# Nanobody Mutations at the Surface of a GIY-YIG Nuclease

The target is a bacterial GIY-YIG nuclease family protein: MKLKRCIKDSKWRKALSDVYGVYVITDKNTGKQYVGSAYGENGIFGRWSAYLKKDGYDSNEYPNTKFRTLIKEEGFKYIENNFQYAIIEIFPKSELGKNKALDREKYWKKVLRTFENGYNAN

The starting nanobody, numbered sequentially rather than by an antibody scheme, is: QVQLVESGGGLVQAGGSLRLSCAASGRTSSIGTVGWFRQAPGKEREFVAAILLNLGLTYYADSVKGRFTISRDNAKNTVYLQMNSLKPEDTAVYYCAADPLIELFGKSESDYNYWGQGTQVTVSS

Modelled complex:
């Protein structure tokens, strides 16, 4: 899984922790996409680390019925085998950068139609 | 809308060094990833190295790790491939490729939208 390699490498950890951003997850098997943003203390690294487990995709704190259904029907191995992760835009770790990440997340959800045709559930 | 032009290829003896350049023009502000691929005669095009421009992160094919270094000129839209300790099996046409996304370890041709025309590297024994 490419994501595990990214998270384990100290250079990648540092670089991804130092930025906020908007990212896309693509299901290579179906072409369906999910748009998210990262603006927490550990930037993109922190958010992407959560994606190593089921709870990063669907949890009580961050419910997503589309990911829940996918994991129920196909198992977490499907995600490990088929999901690809890419960054669309990077922003500085600041209040302005957080605001930009949130605004651009909305923009890309609309452009890519991820609520209608992808994995965004809200 | 992005054009890529490779340069720096040529003939070199085994053990030698060569530096390839990939110059980008057009809508270059949207490029997130630049990679190098190579194709030896009768073989499929294979991944060599890539750089994530805004993050400065790099990754390499196992066959070139420790010998090749990908880098960028921060002041120019140019990416370099420094090739050291060259071997006859490094002989190939080298292609520069680019993609608007910062792809996590993108090593397939399909991960890259823009391609250059290629530059020949020949390593003699």
């Amino acid at each position: 899984m490419k994501l595990k390699r990214c998270i384990k490498d100290s250079k990648w950890r540092k670089a991804l922790s130092d930025v906020y951003g908007v990212y896309v997850i693509t299901d290579k098997n179906t072409g369906k996409q999910y748009v998210g943003s990262a603006y927490g203390e550990n930037g993109i690294f922190g958010r992407w680390s959560a994606y190593l487990k089921k709870d990063g995709y669907d949890s009580n704190e961050y419910p997503n019925t589309k990911f829940r259904t996918l994991i129920k029907e196909e198992g977490f191995k499907y995600i490990e085998n088929n999901f690809q992760y890419a960054i669309i835009e990077i922003f500085p770790k600041s209040e302005l950068g957080k605001n930009k990440a949130l605004d651009r997340e909305k923009y890309w959800k609309k452009v890519l139609r991820t609520f209608e045709n992808g994995y965004n559930a809200n | 809308q992005v054009q890529l032009v490779e340069s720096g290829g040529g003939l070199v003896q085994a053990g030698g060094s060569l530096r390839l350049s990939c110059a980008a023009s057009g809508r270059t502000s949207s490029i997130g990833t630049v990679g190098w691929f190579r194709q030896a005669p009768g073989k499929e095009r294979e991944f060599v190295a890539a750089i994530l421009l805004n993050l400065g992160l790099t990754y390499y094919a196992d066959s070139v790790k420790g010998r090749f270094t990908i880098s960028r000129d921060n002041a120019k839209n140019t990416v370099y491939l420094q090739m050291n300790s060259l071997k006859p099996e490094d002989t190939a046409v080298y292609y520069c490729a680019a993609d608007p996304l910062i792809e996590l370890f993108g090593k397939s041709e399909s991960d890259y939208n823009y391609w250059g025309q290629g530059t020949q590297v020949t390593v003699s024994s």

Every structure and change in binding described here is computed rather than measured.

## Contacts around the target's W12

The first mutant, L55I/F105G/K107L, is predicted to bind far worse than the starting design. Originally, binder L55 in CDR2 rests against target V19 and I90. In CDR3, F105 lies against target K2, R5, C6 and W12, while K107 sits near the similarly charged R5. Losing the large F105 side chain is a plausible cause, but the mutant has no reliable pose and its mutations cannot be separated.

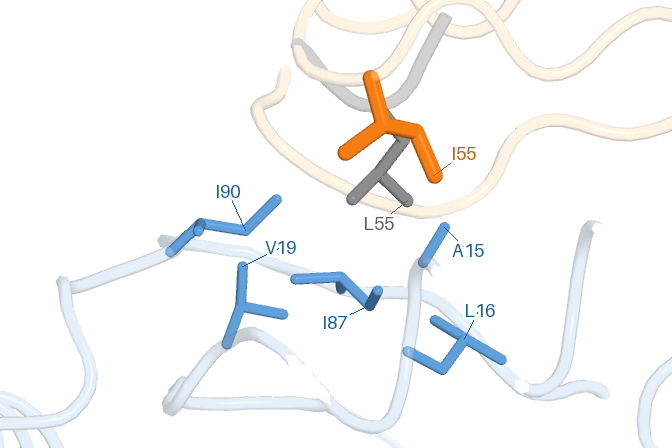
L55I is overlaid on the earlier pose near target V19 and I90, with the old side chain gray, the new one orange and target residues blue. Dashes in these pictures mark polar contacts in a single prediction; the discussion ignores those that don't recur across predictions.

N54K/F105L comes out ahead in the prediction and becomes the running best. Binder position 54 only grazes target I90 with either side chain. L105 keeps the backbone hydrogen bond to target K2 and the packing against K2, C6 and W12, but leaves R5, and binder K107 also moves away from that arginine. Relief of charge repulsion may contribute.

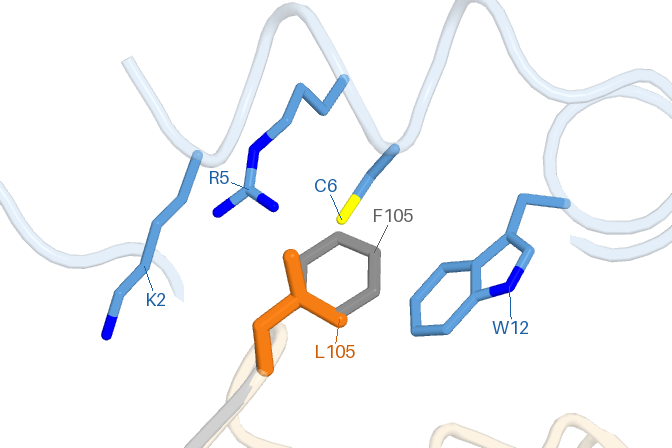
F105L is shown with target K2, R5, C6 and W12.

Predicted affinity is lower for L57I/E103P. Binder I57 retains contact with target W12 and A15 but stops packing against K11, which gains a backbone hydrogen bond from binder T58. In CDR3, proline removes the hydrogen bond from E103 to target Q84, and the bond from L105 to target K2 also disappears. Either the altered branching or the stiffer backbone could be responsible.

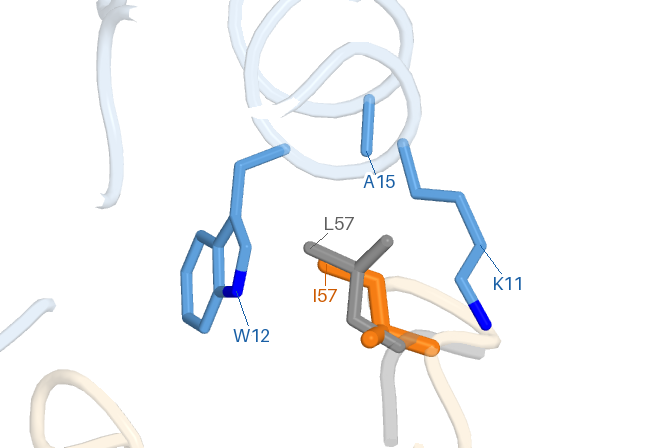
L57I is shown beside target K11, W12 and A15.

The single mutation Y59A is computed to be strongly unfavorable. This CDR2 tyrosine lies against target W12, whereas alanine makes no lasting contact. Binder L105 also loses its packing against W12 and its hydrogen bond to target K2, which suggests that the tyrosine both covers the tryptophan and helps to seat CDR3.

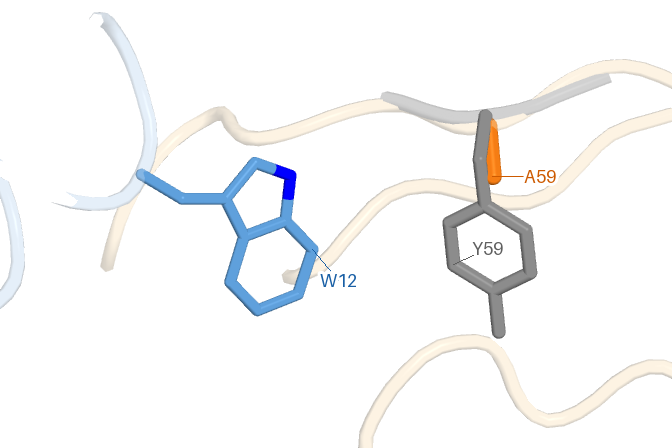
Y59A is shown next to target W12.

## The CDR2 and CDR3 loops

K54N/N113D underperforms in silico by a wide margin. In the running best, K54 only brushes target I90 and the CDR3 residue N113 has no stable partner on the target, so direct contacts do not explain why the mutant cannot be placed reliably. The starting design accommodates N54, which casts suspicion on N113D without isolating it.

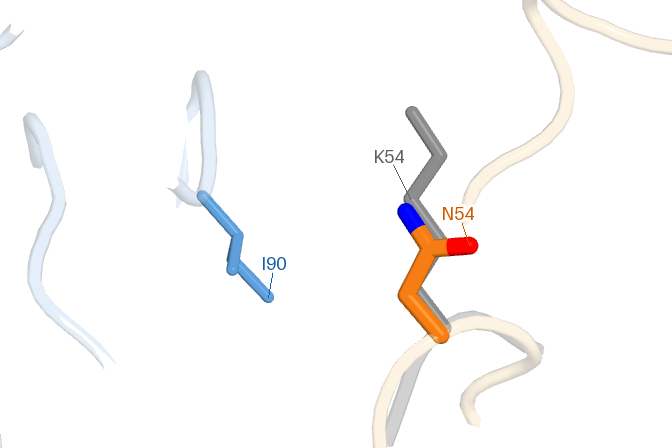
K54N is shown near target I90.

L57Y/I102L is predicted to bind much worse. Before mutation, binder L57 contacts target K11, W12 and A15, while binder I102 pairs its backbone with target I87 and packs against I87 and I90. No dependable pose emerges. Tyrosine may be too bulky against the helix, or leucine may support the extended backbone less well than β-branched isoleucine.

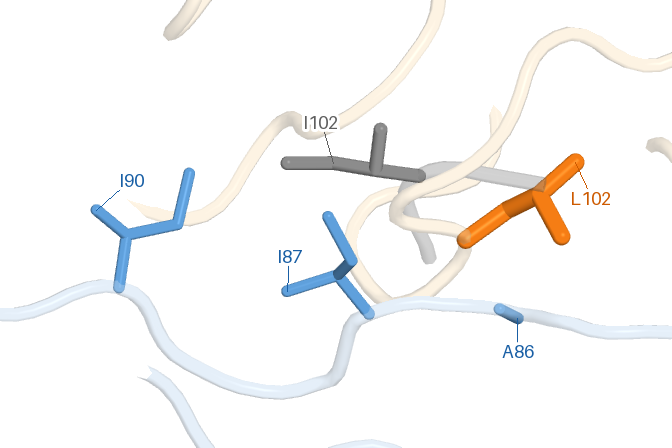
I102L is overlaid on the earlier pose beside target A86, I87 and I90.

L52M/L55I/L57Y also falls far behind in the prediction. It replaces three CDR2 leucines: L52 against target W12, L55 against target A15 and I90, and L57 along the same helix as W12. The mutant's binding geometry is uncertain. Since the replacements remain largely hydrophobic, shape probably matters here as well as nonpolar character.

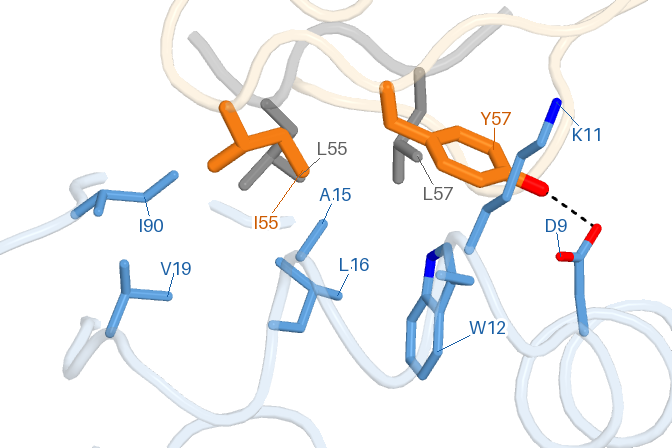
L55I and L57Y are shown with target residues including K11, W12, A15 and I90.

For L55E/L104F/L105V, predicted affinity is far lower. Binder L104 ordinarily nestles among target L3, C6, W12, W48 and Y85 and pairs its backbone with Y85. Phenylalanine might overfill this pocket, valine at 105 might fall short of target K2, C6 and W12, and glutamate at 55 would bring charge to target A15 and I90. Without a trustworthy pose, all remain possibilities.

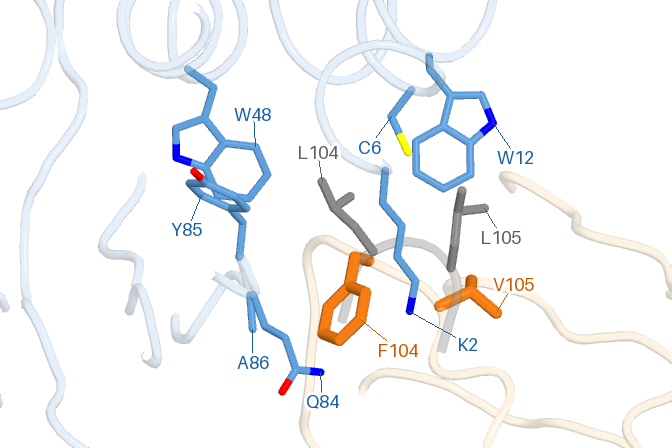
L104F and L105V are overlaid on the earlier pose among target residues including C6, W12, W48 and Y85.

## The target strand around Q84 and its flanks

E103L alone is computed to be strongly favorable and joins N54K/F105L in the running best. The glutamate's hydrogen bond to target Q84 gives way to light contact with Q84, Y85 and A86. Binder L55 loses its packing against target A15, and binder L105 loses both its bond to target K2 and its packing against W12. These contacts do not explain the gain. Leucine may cost less to desolvate than glutamate, while preserving a strand geometry that proline would disturb.

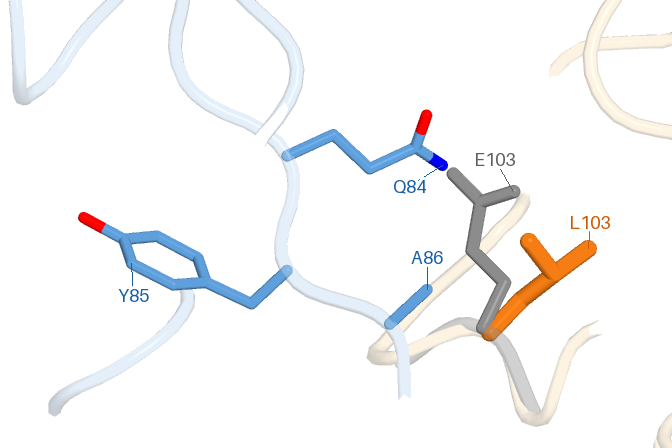
E103L is shown along target Q84, Y85 and A86.

K54L/G56Q/G106H underperforms the new running best in silico. Binder positions 54 and 56 remain in marginal contact with target I90 and K11, respectively. H106 gains packing against target Q84 and a hydrogen bond to the Y85 backbone, and binder L105 regains target W12. However, binder L104 exchanges target L3 and Y85 for I87, so the added contacts may come at the expense of its fit in the pocket.

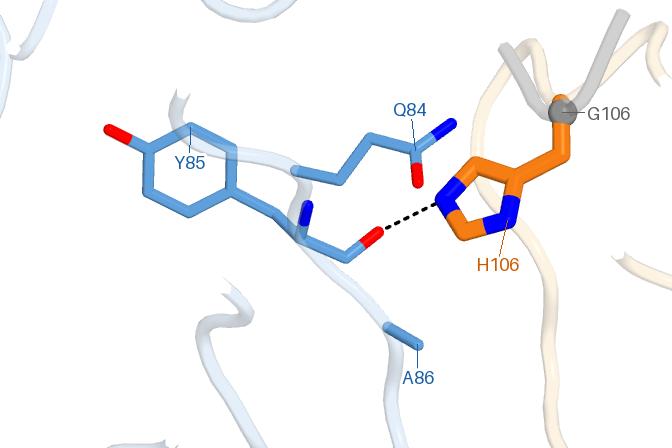
G106H is shown with target Q84, Y85 and A86.

L52I/L105F/S108R is predicted to bind far worse. Beforehand, binder L52 meets target W12, L105 meets target K2 and C6, and S108 skims target K28. The mutant has no convincing pose. Arginine could repel K28 and isoleucine could fit W12 poorly, whereas F105 is at least tolerated in the starting design.

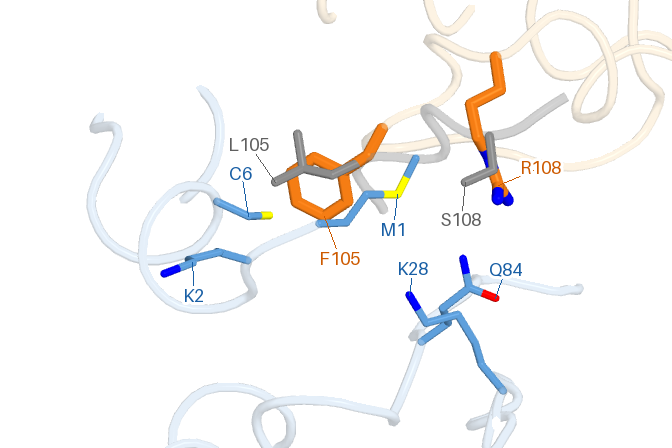
L105F and S108R are shown with target M1, K2, C6, K28 and Q84.

K107R/E109P comes out behind in the prediction. Neither CDR3 position holds a persistent target contact before or after mutation, yet binder L104 loses its packing against target L3, C6 and Y85. The effect appears indirect, perhaps arising from a proline-induced change in loop shape.

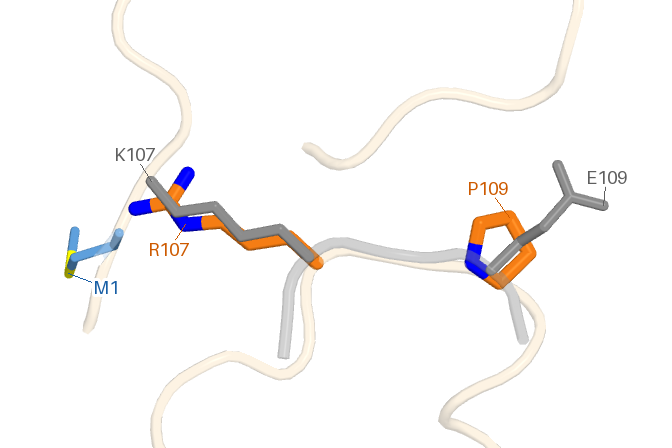
K107R and E109P are shown with target M1.

Y59I/S108D/D111E is computed to be highly unfavorable. Binder I59 still reaches target W12, while position 108 shifts its faint contact from target K28 to Q84. Binder D111 forms a salt bridge with K28 and a hydrogen bond to Q84, but the longer E111 merely leans against Q84. Losing these polar interactions, the aromatic ring at 59, or both could account for the decline.

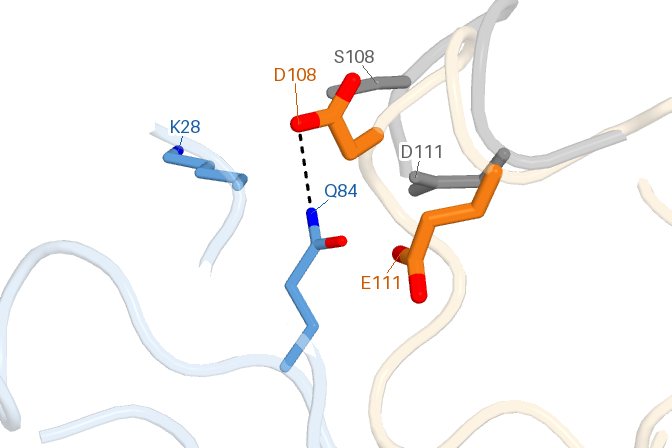
D111E and S108D are shown near target K28 and Q84.

## The nonpolar patch at I90 and the rim at K28

With L55R alone, predicted affinity is much lower. Binder L55 lies against target I90, in a patch that also includes A15, L16, V19 and I87. The mutant cannot be positioned with confidence, but a long, charged side chain is probably ill suited to such a nonpolar surface.

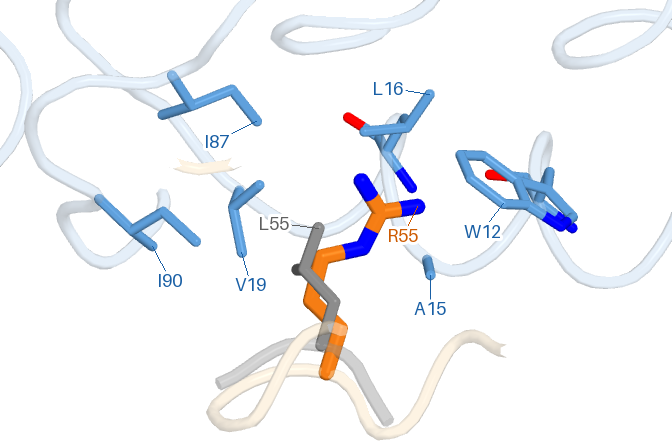
L55R is overlaid on the earlier pose near target A15, L16, V19, I87 and I90.

L55Y/L101E likewise underperforms heavily in silico. It replaces the leucine facing target I90 and a CDR3 leucine resting on target A86 and I88, and it yields no reliable pose. Tyrosine may crowd the first site, while glutamate would put a charge against nonpolar side chains at the second.

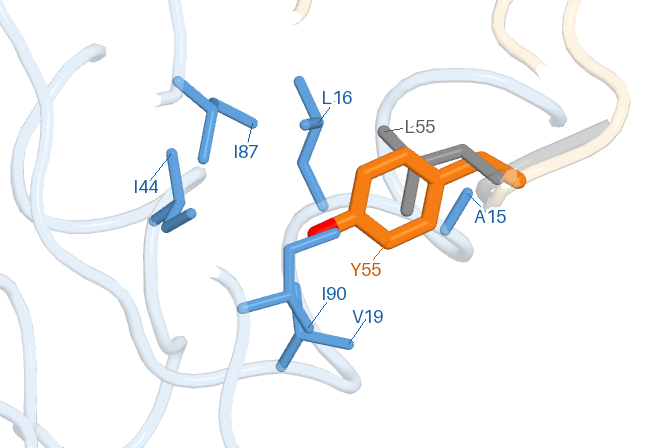
L55Y is overlaid on the earlier pose among target residues including V19, I44, I87 and I90.

D99S/S108E/Y112F is predicted to bind better, and all three mutations enter the running best. Binder E108 forms a salt bridge with target K28, which serine scarcely reaches, while positions 99 and 112 still lack stable target contacts. Binder L105 recovers its bond to target K2 and its packing against W12, and binder K54 takes over from L55 and I102 against target I90. The salt bridge is the most direct explanation, although no mutant isolates it.

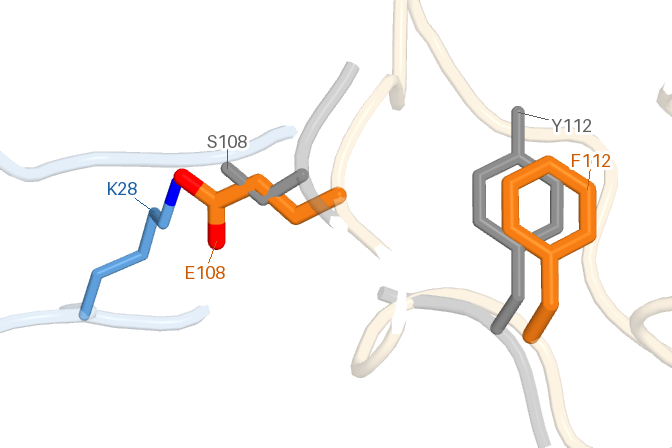
S108E and Y112F are shown with target K28.

L52Y/L55P/E108D comes out far behind in the prediction. Binder Y52 keeps contact with target W12, P55 settles against target A15 where leucine only skims the patch, and I102 regains target I90. However, the shorter D108 loses the salt bridge to target K28, and binder Y59 no longer packs against W12. Binder L104 also loses target L3 and its backbone pairing with Y85. A reshaped CDR2 may therefore disturb the wider interface, compounding the lost charge pair.

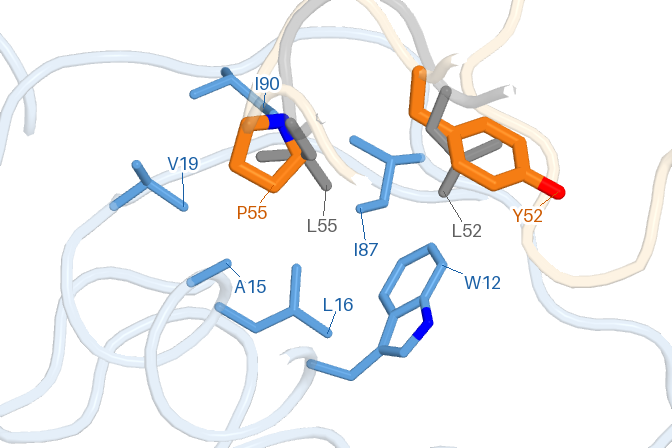
L55P and L52Y are shown with target residues including W12, A15 and I90.

## Requirements of the binding surface

The best design overall, predicted to bind far better than the start and with a confidently modelled interface, carries N54K/D99S/E103L/F105L/S108E/Y112F: QVQLVESGGGLVQAGGSLRLSCAASGRTSSIGTVGWFRQAPGKEREFVAAILLKLGLTYYADSVKGRFTISRDNAKNTVYLQMNSLKPEDTAVYYCAASPLILLLGKEESDFNYWGQGTQVTVSS

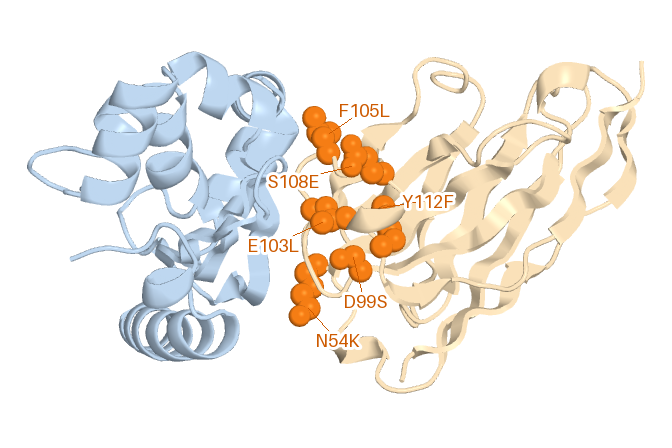
The final complex is shown with the target pale blue, the binder pale orange and side chains that differ from the start as orange spheres.

The predictions favor a largely aliphatic CDR3 segment laid along the target strand. Binder I102 and L104 pair their backbones with target I87 and Y85, with L104 occupying the pocket beside target W12 and W48. Binder L101 covers target A86 and I88, and L105 covers target K2, C6 and W12. Leucine in place of glutamate at binder position 103 is the only gain traced to a single mutation.

In CDR2, the favored arrangement keeps L52, L57 and the aromatic Y59 around target W12, with leucine at 55 beside the nonpolar patch. At the rim, it includes a glutamate at binder position 108, long enough to reach target K28.

The predictions argue most directly against truncating binder Y59 or placing arginine at 55. More tentatively, because the evidence comes from combined mutations, they discourage reshaping the CDR2 leucines, adding charge at 101, enlarging L104, and altering the loop in ways that shift L104 within its pocket.